Design review of a minibinder against a bacterial DUF86 domain-containing protein

The target was a bacterial DUF86 domain-containing protein. Its binding site was almost entirely helical, a surface of aliphatic and aromatic side chains interspersed with charged and polar ones.

Target sequence: MSENRLPDYLDHIQQAATDVRSFVEGMAKDDFLADKRTQQAVIMSLIVIGEAATKVMDGYVEFTQAHADVPWRSMRNMRNRMAHGYFDINLDVVWETVQEWLPALLQQLPAVRQDADDEDRNDNCERGISDDC

Starting binder, 81 residues: SSSSNRAVMAEFLEQMFEMDIEYEKLKEMLKKGEITEEEYEEKVEELKEQYMEILSQIEEMFENDEDIDEFLEVIREFAKQ

Co-folded model of the target and the binder:
């Protein structure tokens, strides 16, 4: 049987979001709009975020319901728009996502990640698999 | 999926850069009248298909955490150049 992948998907979201913040550190908007390499790195990282969020939504419905304040649907929609409309991507919107939306996600993720660990521990205790109870 | 594919992952990012250049070239050719609107749309659809193939391979990476971790590292190295 497949292992619990929820922690891995959350780690991918957190790492990719942290990377995006690092890529644009110290940039003004005009710097970002002129830097195709940084744009591509950001866009690819946002696609990773959205794909991982989609995996959580598809495989861990109860967890997403318990953490409904996390923007699961927005992350999935972001990936879908970039996948479907790559050559039509609005870089102003990408910049706004990075500057306004992403910091809030990064503040939420540590607690969400910890809750995934606590749920895994509880499930193991109920089945008698782990001594960590 | 398969073992580490670092070279393939770096090629994804290089291919995206080349597709951006080709897209700009197609826009200029249309503006100059060197291709028709129909030819332009056809070639842009070909670029979109190539891009979707790259995304399909990224989706396959999510079967293996080591592949995604390596892809994120490749993106970080790409950004430094």
């Amino acid at each position: 049987m497949s292992e619990n992948r929820l922690p891995d998907y959350l780690d991918h979201i957190q790492q990719a979001a942290t990377d995006v913040r690092s890529f644009v550190e110290g940039m003004a908007k005009d710097d970002f709009l002129a830097d195709k390499r940084t744009q591509q790195a950001v866009i690819m990282s946002l696609i990773v975020i959205g794909e991982a969020a989609t995996k959580v939504m598809d495989g861990y419905v109860e967890f997403t319901q318990a953490h409904a304040d996390v923007p699961w649907r927005s992350m999935r929609n972001m990936r879908n728009r970039m996948a479907h409309g790559y050559f039509d991507i609005n870089l102003d919107v990408v910049w706004e996502t990075v500057q306004e939306w992403l910091p809030a996600l990064l503040q939420q993720l540590p607690a969400v990640r910890q809750d995934a660990d606590d749920e895994d521990r509880n499930d193991n205790c109920e089945r008698g698999i782990s001594d960590d109870c | 999926s398969s073992s580490s594919n670092r070279a393939v992952m770096a090629e994804f990012l290089e291919q995206m850069f080349e597709m951006d250049i080709e897209y700009e070239k197609l826009k200029e050719m249309l503006k100059k009248g060197e291709i028709t609107e129909e030819e332009y749309e056809e070639k842009v659809e070909e670029l979109k298909e190539q891009y979707m193939e790259i995304l399909s391979q990224i989706e396959e990476m999510f079967e293996n955490d080591e592949d995604i971790d390596e892809f994120l590292e490749v993106i970080r190295e790409f950004a430094k150049q």

The starting binder met the site with three helices. Helix 1 lay against target Lys36, Gln40 and Met44 and shared target Tyr86 and Phe87 with helix 2, while helix 3 ran from target Arg5 and His12 to Phe23 and Arg37. All structures and outcomes here were model predictions, and experiments might show something different. Each variant was made from, and compared with, the best design so far, called the template.

Variant 1. K48L replaced a helix 2 lysine that rested against target Phe87. Predicted target engagement was comparable to the template's, and the mutation was not kept. Leucine touched the same ring, suggesting that it did no more there than the lysine's hydrocarbon stem.

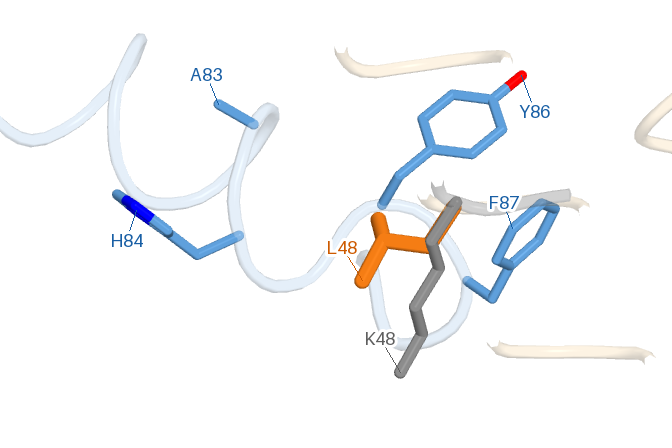
K48L is shown with target Ala83, His84, Tyr86 and Phe87, with the old side chain in gray, the new one in orange and target residues in blue. The close-ups each come from a single predicted structure, whose polar contacts are dashed; the text counts only contacts that most of the models share.

Variant 2. D20E lengthened a helix 1 aspartate that formed a salt bridge with target Lys36 and hydrogen bonds with target Gln40 and Tyr86. The change was predicted to be inconsequential, and the template stood. Glutamate kept the salt bridge but lost the hydrogen bonds, which therefore seemed dispensable.

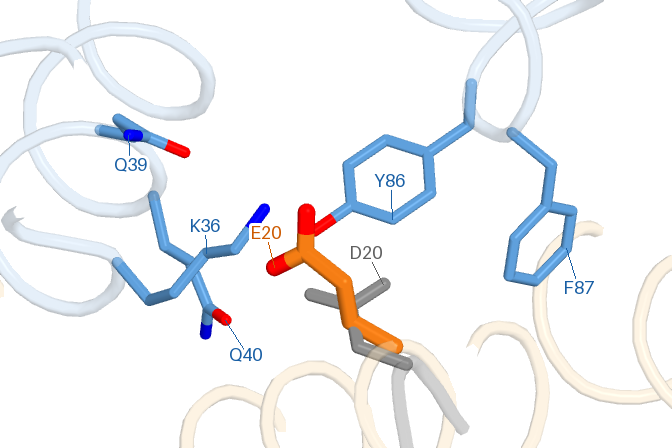
D20E is shown with target Lys36, Gln40 and Tyr86.

Variant 3. E63D shortened a helix 2 glutamate that only grazed target Arg5. Once it was made, the modelled interaction was preserved, and the template stayed. Aspartate made equally faint contact, as might be expected at the edge of an interface.

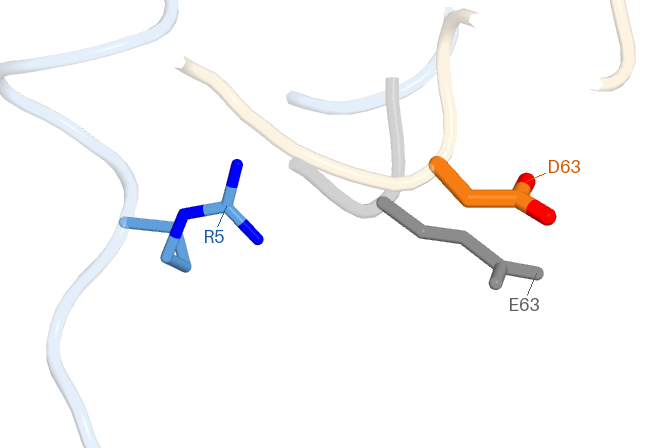
E63D is shown with target Arg5.

Variant 4. E63W put a large aromatic ring in place of the same glutamate near target Arg5. Predicted affinity showed no real departure from the template, which was retained. Tryptophan merely brushed target Arg5 and Lys55, probably burying too little surface to help. Binder Phe62 lost its backbone hydrogen bond to target Arg5 and its contact with target Ala52, at no evident cost.

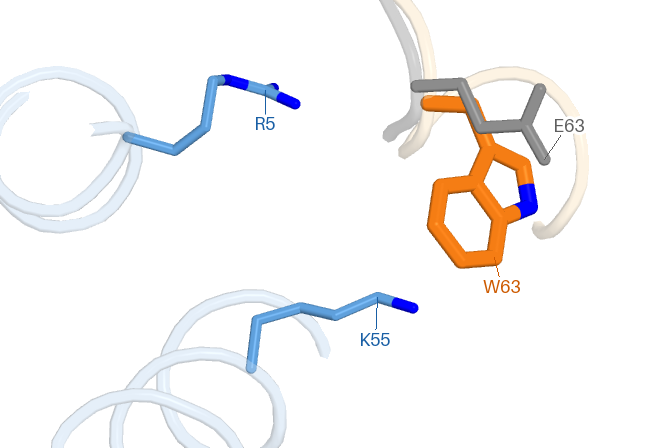
E63W is shown with target Arg5 and Lys55.

Variant 5. M16S+L72Y changed Met16 in helix 1, which touched target Met44 and Tyr86, and Leu72 in helix 3, which sat against target Gln15, Ala16 and Val48. Following these mutations, the complex was predicted to be far less stable, and both were dropped. Ser16 traded its packing for a hydrogen bond to target Gln40, and Tyr72 touched only target Gln15. Binder Asp20 also lost its hydrogen bond to target Tyr86. Lost nonpolar contact was the likely cause, though neither mutation could be singled out.

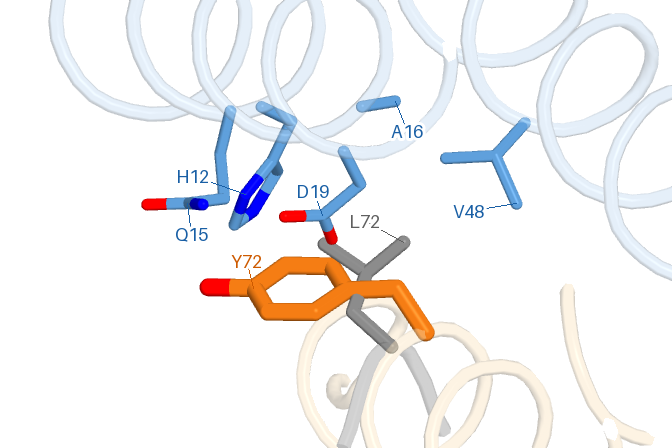
L72Y is shown with target Gln15, Ala16 and Val48.

Variant 6. I75Y replaced a helix 3 isoleucine nestled among target Phe23, Ala41 and Met44. Predicted engagement was greatly reduced, so isoleucine stayed. Tyrosine hydrogen-bonded to target Gln40 and still touched Ala41 and Met44, but left Phe23, while binder Leu13 lost contact with target Met44. The long, polar-tipped ring probably fitted this hydrophobic patch poorly and disturbed the surrounding packing.

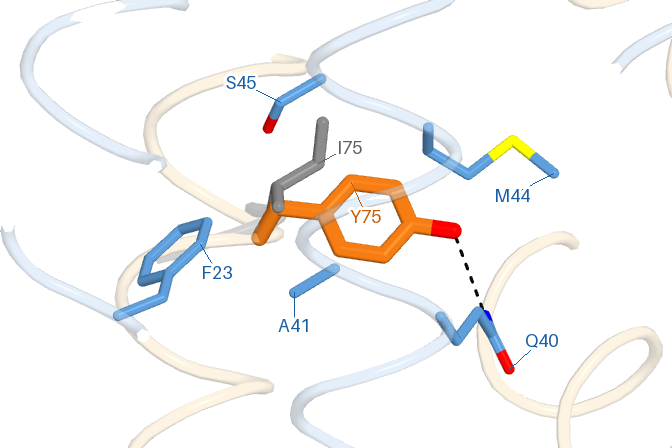
I75Y is shown with target Phe23, Gln40, Ala41 and Met44.

Variant 7. Q81H altered the binder's last residue, which lay against target Arg37 and hydrogen-bonded to it. The computed verdict was neutral, leaving the template unchanged. Histidine kept the contact without the hydrogen bond, suggesting that this bond at the chain's end was worth little.

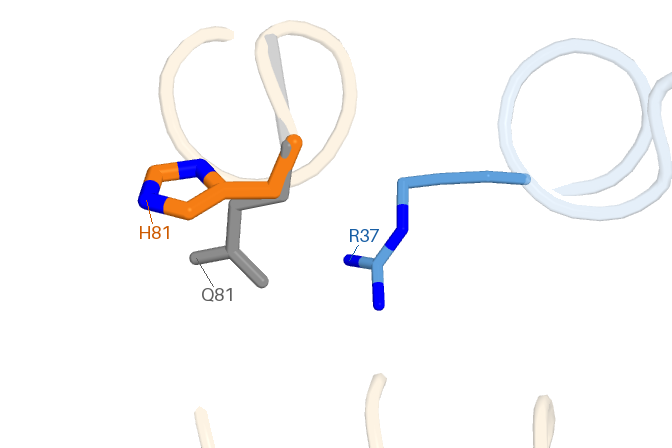
Q81H is shown with target Arg37.

Variant 8. Q81R replaced the same glutamine beside target Arg37 with a positive residue. With arginine in place, the predicted interaction remained much as in the template, and the mutation was set aside. The arginines touched despite their like charges, perhaps because solvent screened the repulsion at the terminus.

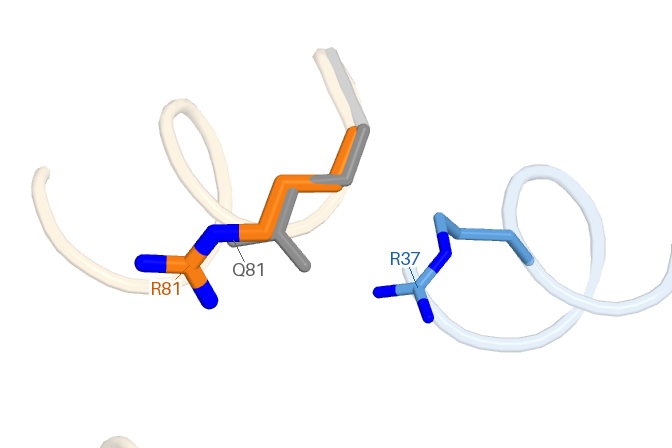
Q81R is shown with target Arg37.

Variant 9. M16P+L47V changed binder Met16, which contacted target Met44 and Tyr86, and Leu47 in helix 2, which contacted target Phe87. Predicted affinity declined, and the pair was discarded. Val47 still reached target Phe87, whereas Pro16 touched only target Gln40. Proline was the likelier cause, since it gave up the methionine's packing and tends to distort helices, but it was not tested alone.

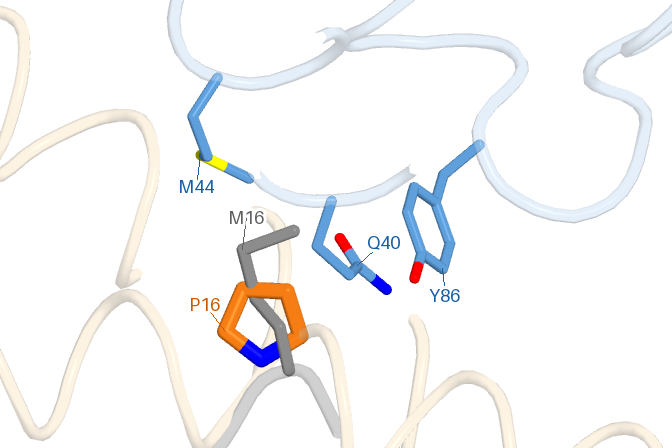
M16P is shown with target Gln40, Met44 and Tyr86.

Variant 10. Y23I+L47V shrank Tyr23 in helix 1 and Leu47 in helix 2, both of which leaned on target Phe87. The resulting complex was predicted to be about equally stable, and the template remained. Both replacements still met that ring, which appeared to accept nonpolar partners of varied shape.

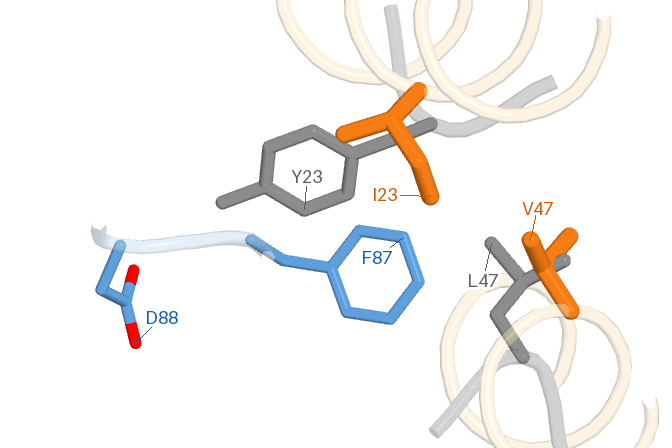
Y23I+L47V is shown with target Phe87 and Asp88.

Variant 11. F71V removed a helix 3 ring that lay against target Met44 and Val48. Modelled engagement was comparable to the template's, and valine was not adopted. It only skimmed target Val48, while binder Asp65 moved away from target Asp8 and gained a hydrogen bond to target Tyr9. Either the ring contributed little or these shifts offset its loss.

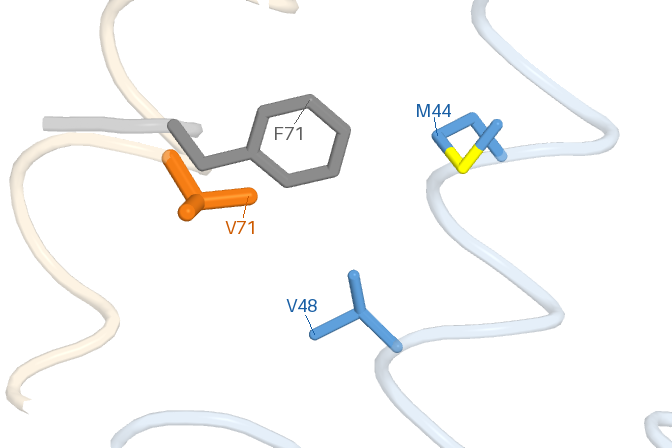
F71V is shown with target Met44 and Val48.

Variant 12. D69R reversed the charge of a helix 3 aspartate that scarcely reached target His12. The mutation was predicted to be beneficial, and this variant became the template. Arg69 formed a salt bridge with target Asp8 and lay against target His12, which also gained a hydrogen bond from binder Asp65. A long, positive side chain probably suited a spot where acidic groups of binder and target had faced each other.

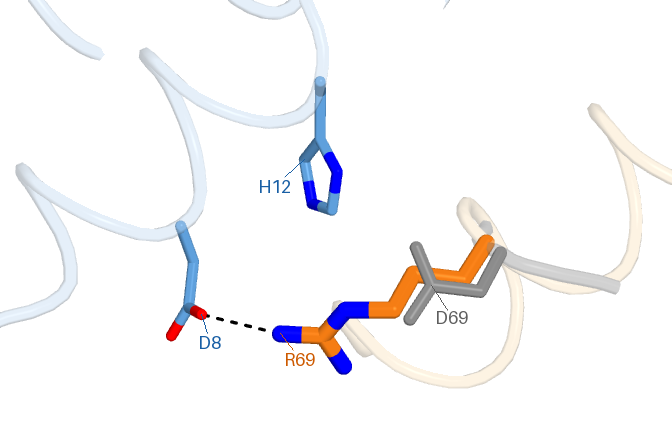
D69R is shown with target Asp8 and His12.

Variant 13. L47F+F62L, made on the template carrying D69R, changed two helix 2 residues: Leu47, against target Phe87, and Phe62, against target Val48, Glu51 and Lys55. Computed affinity was essentially unchanged, and neither mutation was kept. Phe47 maintained the contact with target Phe87, but Leu62 only grazed target Val48. A new salt bridge between binder Glu63 and target Lys55 may have compensated.

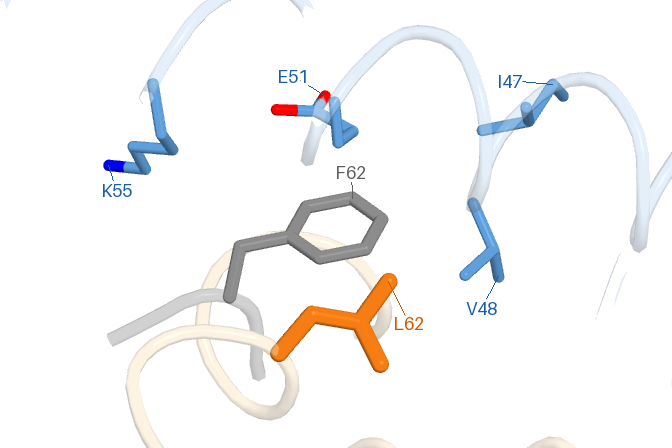
F62L is shown with target Val48, Glu51 and Lys55.

Variant 14. A79K lengthened a helix 3 alanine that touched target Phe23. Following the mutation, the modelled complex was about as stable as before, and the template held. Lysine reached target Thr38 and Ala41 as well as Phe23, but found no charged partner, and the extra contact apparently added little.

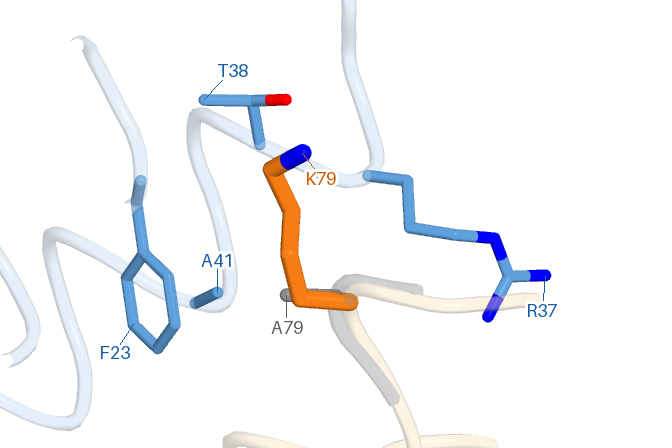
A79K is shown with target Phe23, Thr38 and Ala41.

Variant 15. L47V+A79P altered binder Leu47, next to target Phe87, and binder Ala79, next to target Phe23. The predicted effect was negligible, and the pair was not carried forward. Val47 kept its contact, Pro79 added target Thr38 and Ala41, and binder Asp20 gained a salt bridge to target Lys36 that the current template lacked. Binder Gln81 no longer rested on target Arg37. Proline was probably tolerated because so little helix remained beyond it.

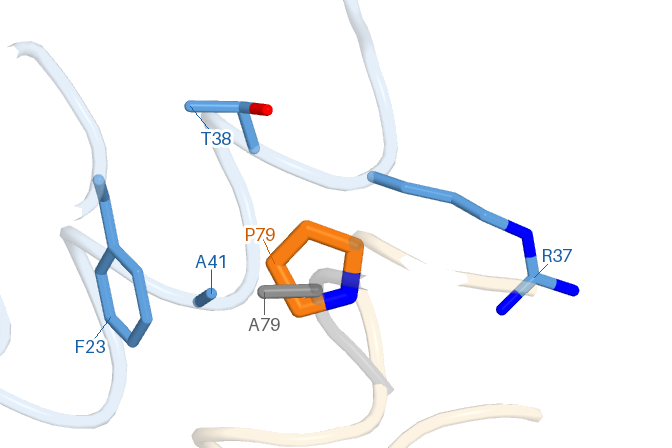
A79P is shown with target Phe23, Thr38 and Ala41.

Variant 16. Y51F removed the hydroxyl from a helix 2 tyrosine that lay against target Tyr86. Predicted engagement fell sharply, and the mutation was rejected. The binder could not be placed reliably on the target, so no new contacts could be read. The hydroxyl had bonded to the backbone of target Met82 in the starting design, suggesting an anchoring role, although that bond was not seen in the current template.

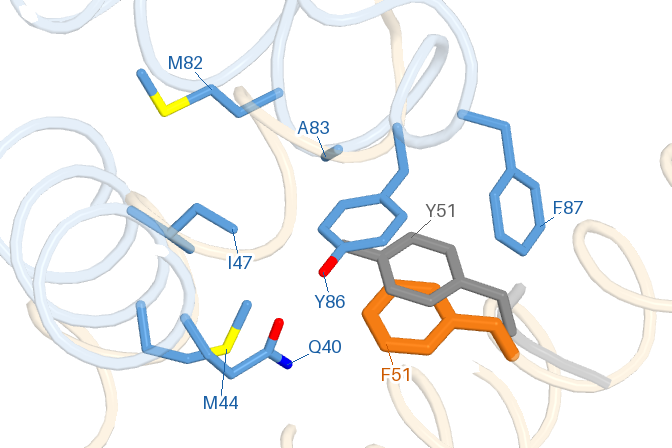
Y51F is laid onto the template's pose, with target Met44, Met82, Ala83 and Tyr86.

Variant 17. L47I+Y51N changed binder Leu47, against target Phe87, and binder Tyr51, against target Tyr86. Once both were made, the predicted interaction was severely undermined, and the template stayed. No dependable binding arrangement emerged. Given the tolerance of position 47 and the result of Y51F, losing the tyrosine was the probable cause, asparagine being polar but much shorter.

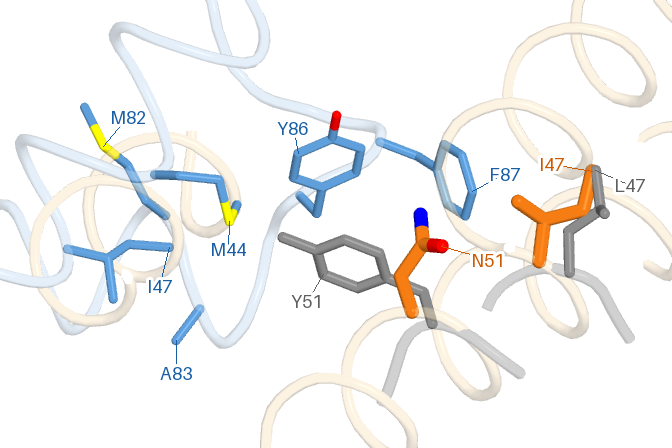
L47I+Y51N is laid onto the template's pose, with target Met82, Ala83, Tyr86 and Phe87.

Variant 18. E24L+E59D altered glutamates that formed salt bridges in the template: Glu24 in helix 1 with target Lys36, and Glu59 in helix 2 with target Arg79. Predicted affinity declined steeply, and both mutations were dropped. The binder's placement was too uncertain to interpret. Leucine could not pair with a charge and aspartate may have fallen short of its partner, but their effects could not be separated.

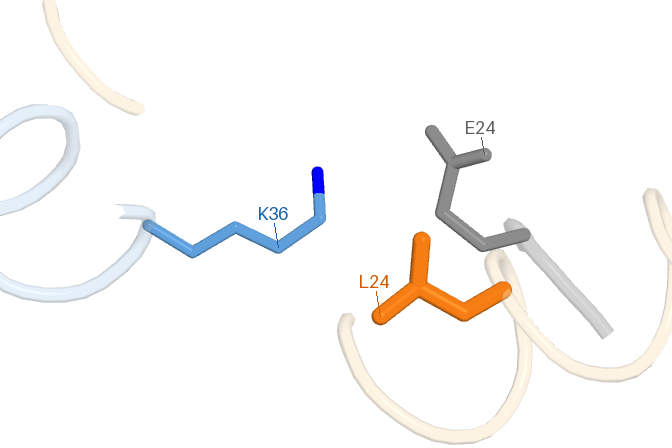
E24L is laid onto the template's pose, with target Lys36.

Variant 19. M16I+K48Q changed Met16 in helix 1, then touching target Met44, and Lys48 in helix 2, touching target Phe87. Following these mutations, the complex was predicted to be more stable, and both entered the template. Ile16 fitted against target Gln40, Met44 and Tyr86. Gln48 hydrogen-bonded to the backbone of target Ala83, His84 and Tyr86 while resting on Gly85 and Phe87. Binder Met19, Tyr51 and Met52 gained contacts with target Phe87, Met44 and His84, respectively. An amide can both donate and accept hydrogen bonds, which plausibly suited this stretch of backbone, while isoleucine supplied nonpolar bulk. Neither was tried alone, so the credit belonged to the pair.

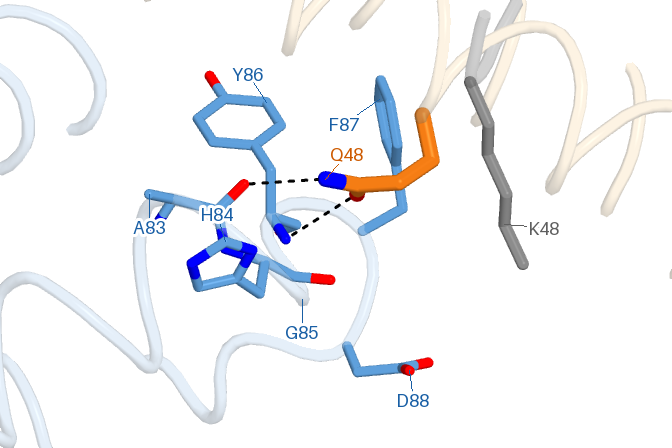
K48Q is shown with target Ala83, His84, Gly85, Tyr86 and Phe87.

The best design overall carried M16I+K48Q+D69R. It was predicted to bind better than the starting design, and its interface was modelled with confidence.

Final binder sequence: SSSSNRAVMAEFLEQIFEMDIEYEKLKEMLKKGEITEEEYEEKVEELQEQYMEILSQIEEMFENDEDIREFLEVIREFAKQ

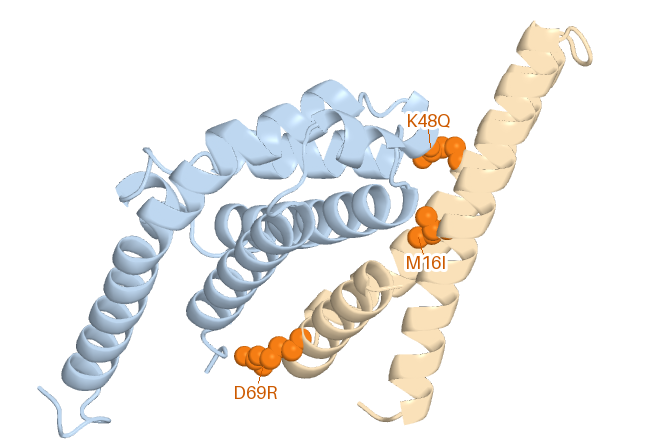
The whole final complex is shown with the target in pale blue, the binder in pale orange and the side chains of M16I+K48Q+D69R as orange spheres.

The predictions favored an aliphatic core, with binder Ile75 against target Phe23, Ala41 and Met44 and, on the evidence of paired mutations, Ile16 against target Met44 and Tyr86 and Leu72 against target Ala16 and Val48. They strongly favored tyrosine at binder position 51, which hydrogen-bonded to the backbone of target Met82 in the final model. Around this core they favored matched polar groups: binder Arg69 opposite target Asp8 and His12 and, again from paired mutations, Gln48 along the target backbone from Ala83 to Tyr86, and Glu24 and Glu59 opposite target Lys36 and Arg79.

The predictions argued against removing the hydroxyl of binder Tyr51 or putting tyrosine at position 75. Less directly, they disfavored serine or proline at 16, tyrosine at 72, and changing the glutamates at 24 and 59 together. Binder positions 20, 23, 47, 62, 63, 71, 79 and 81 accepted substitutions without predicted gain, so simply adding bulk at the edges of this site offered little.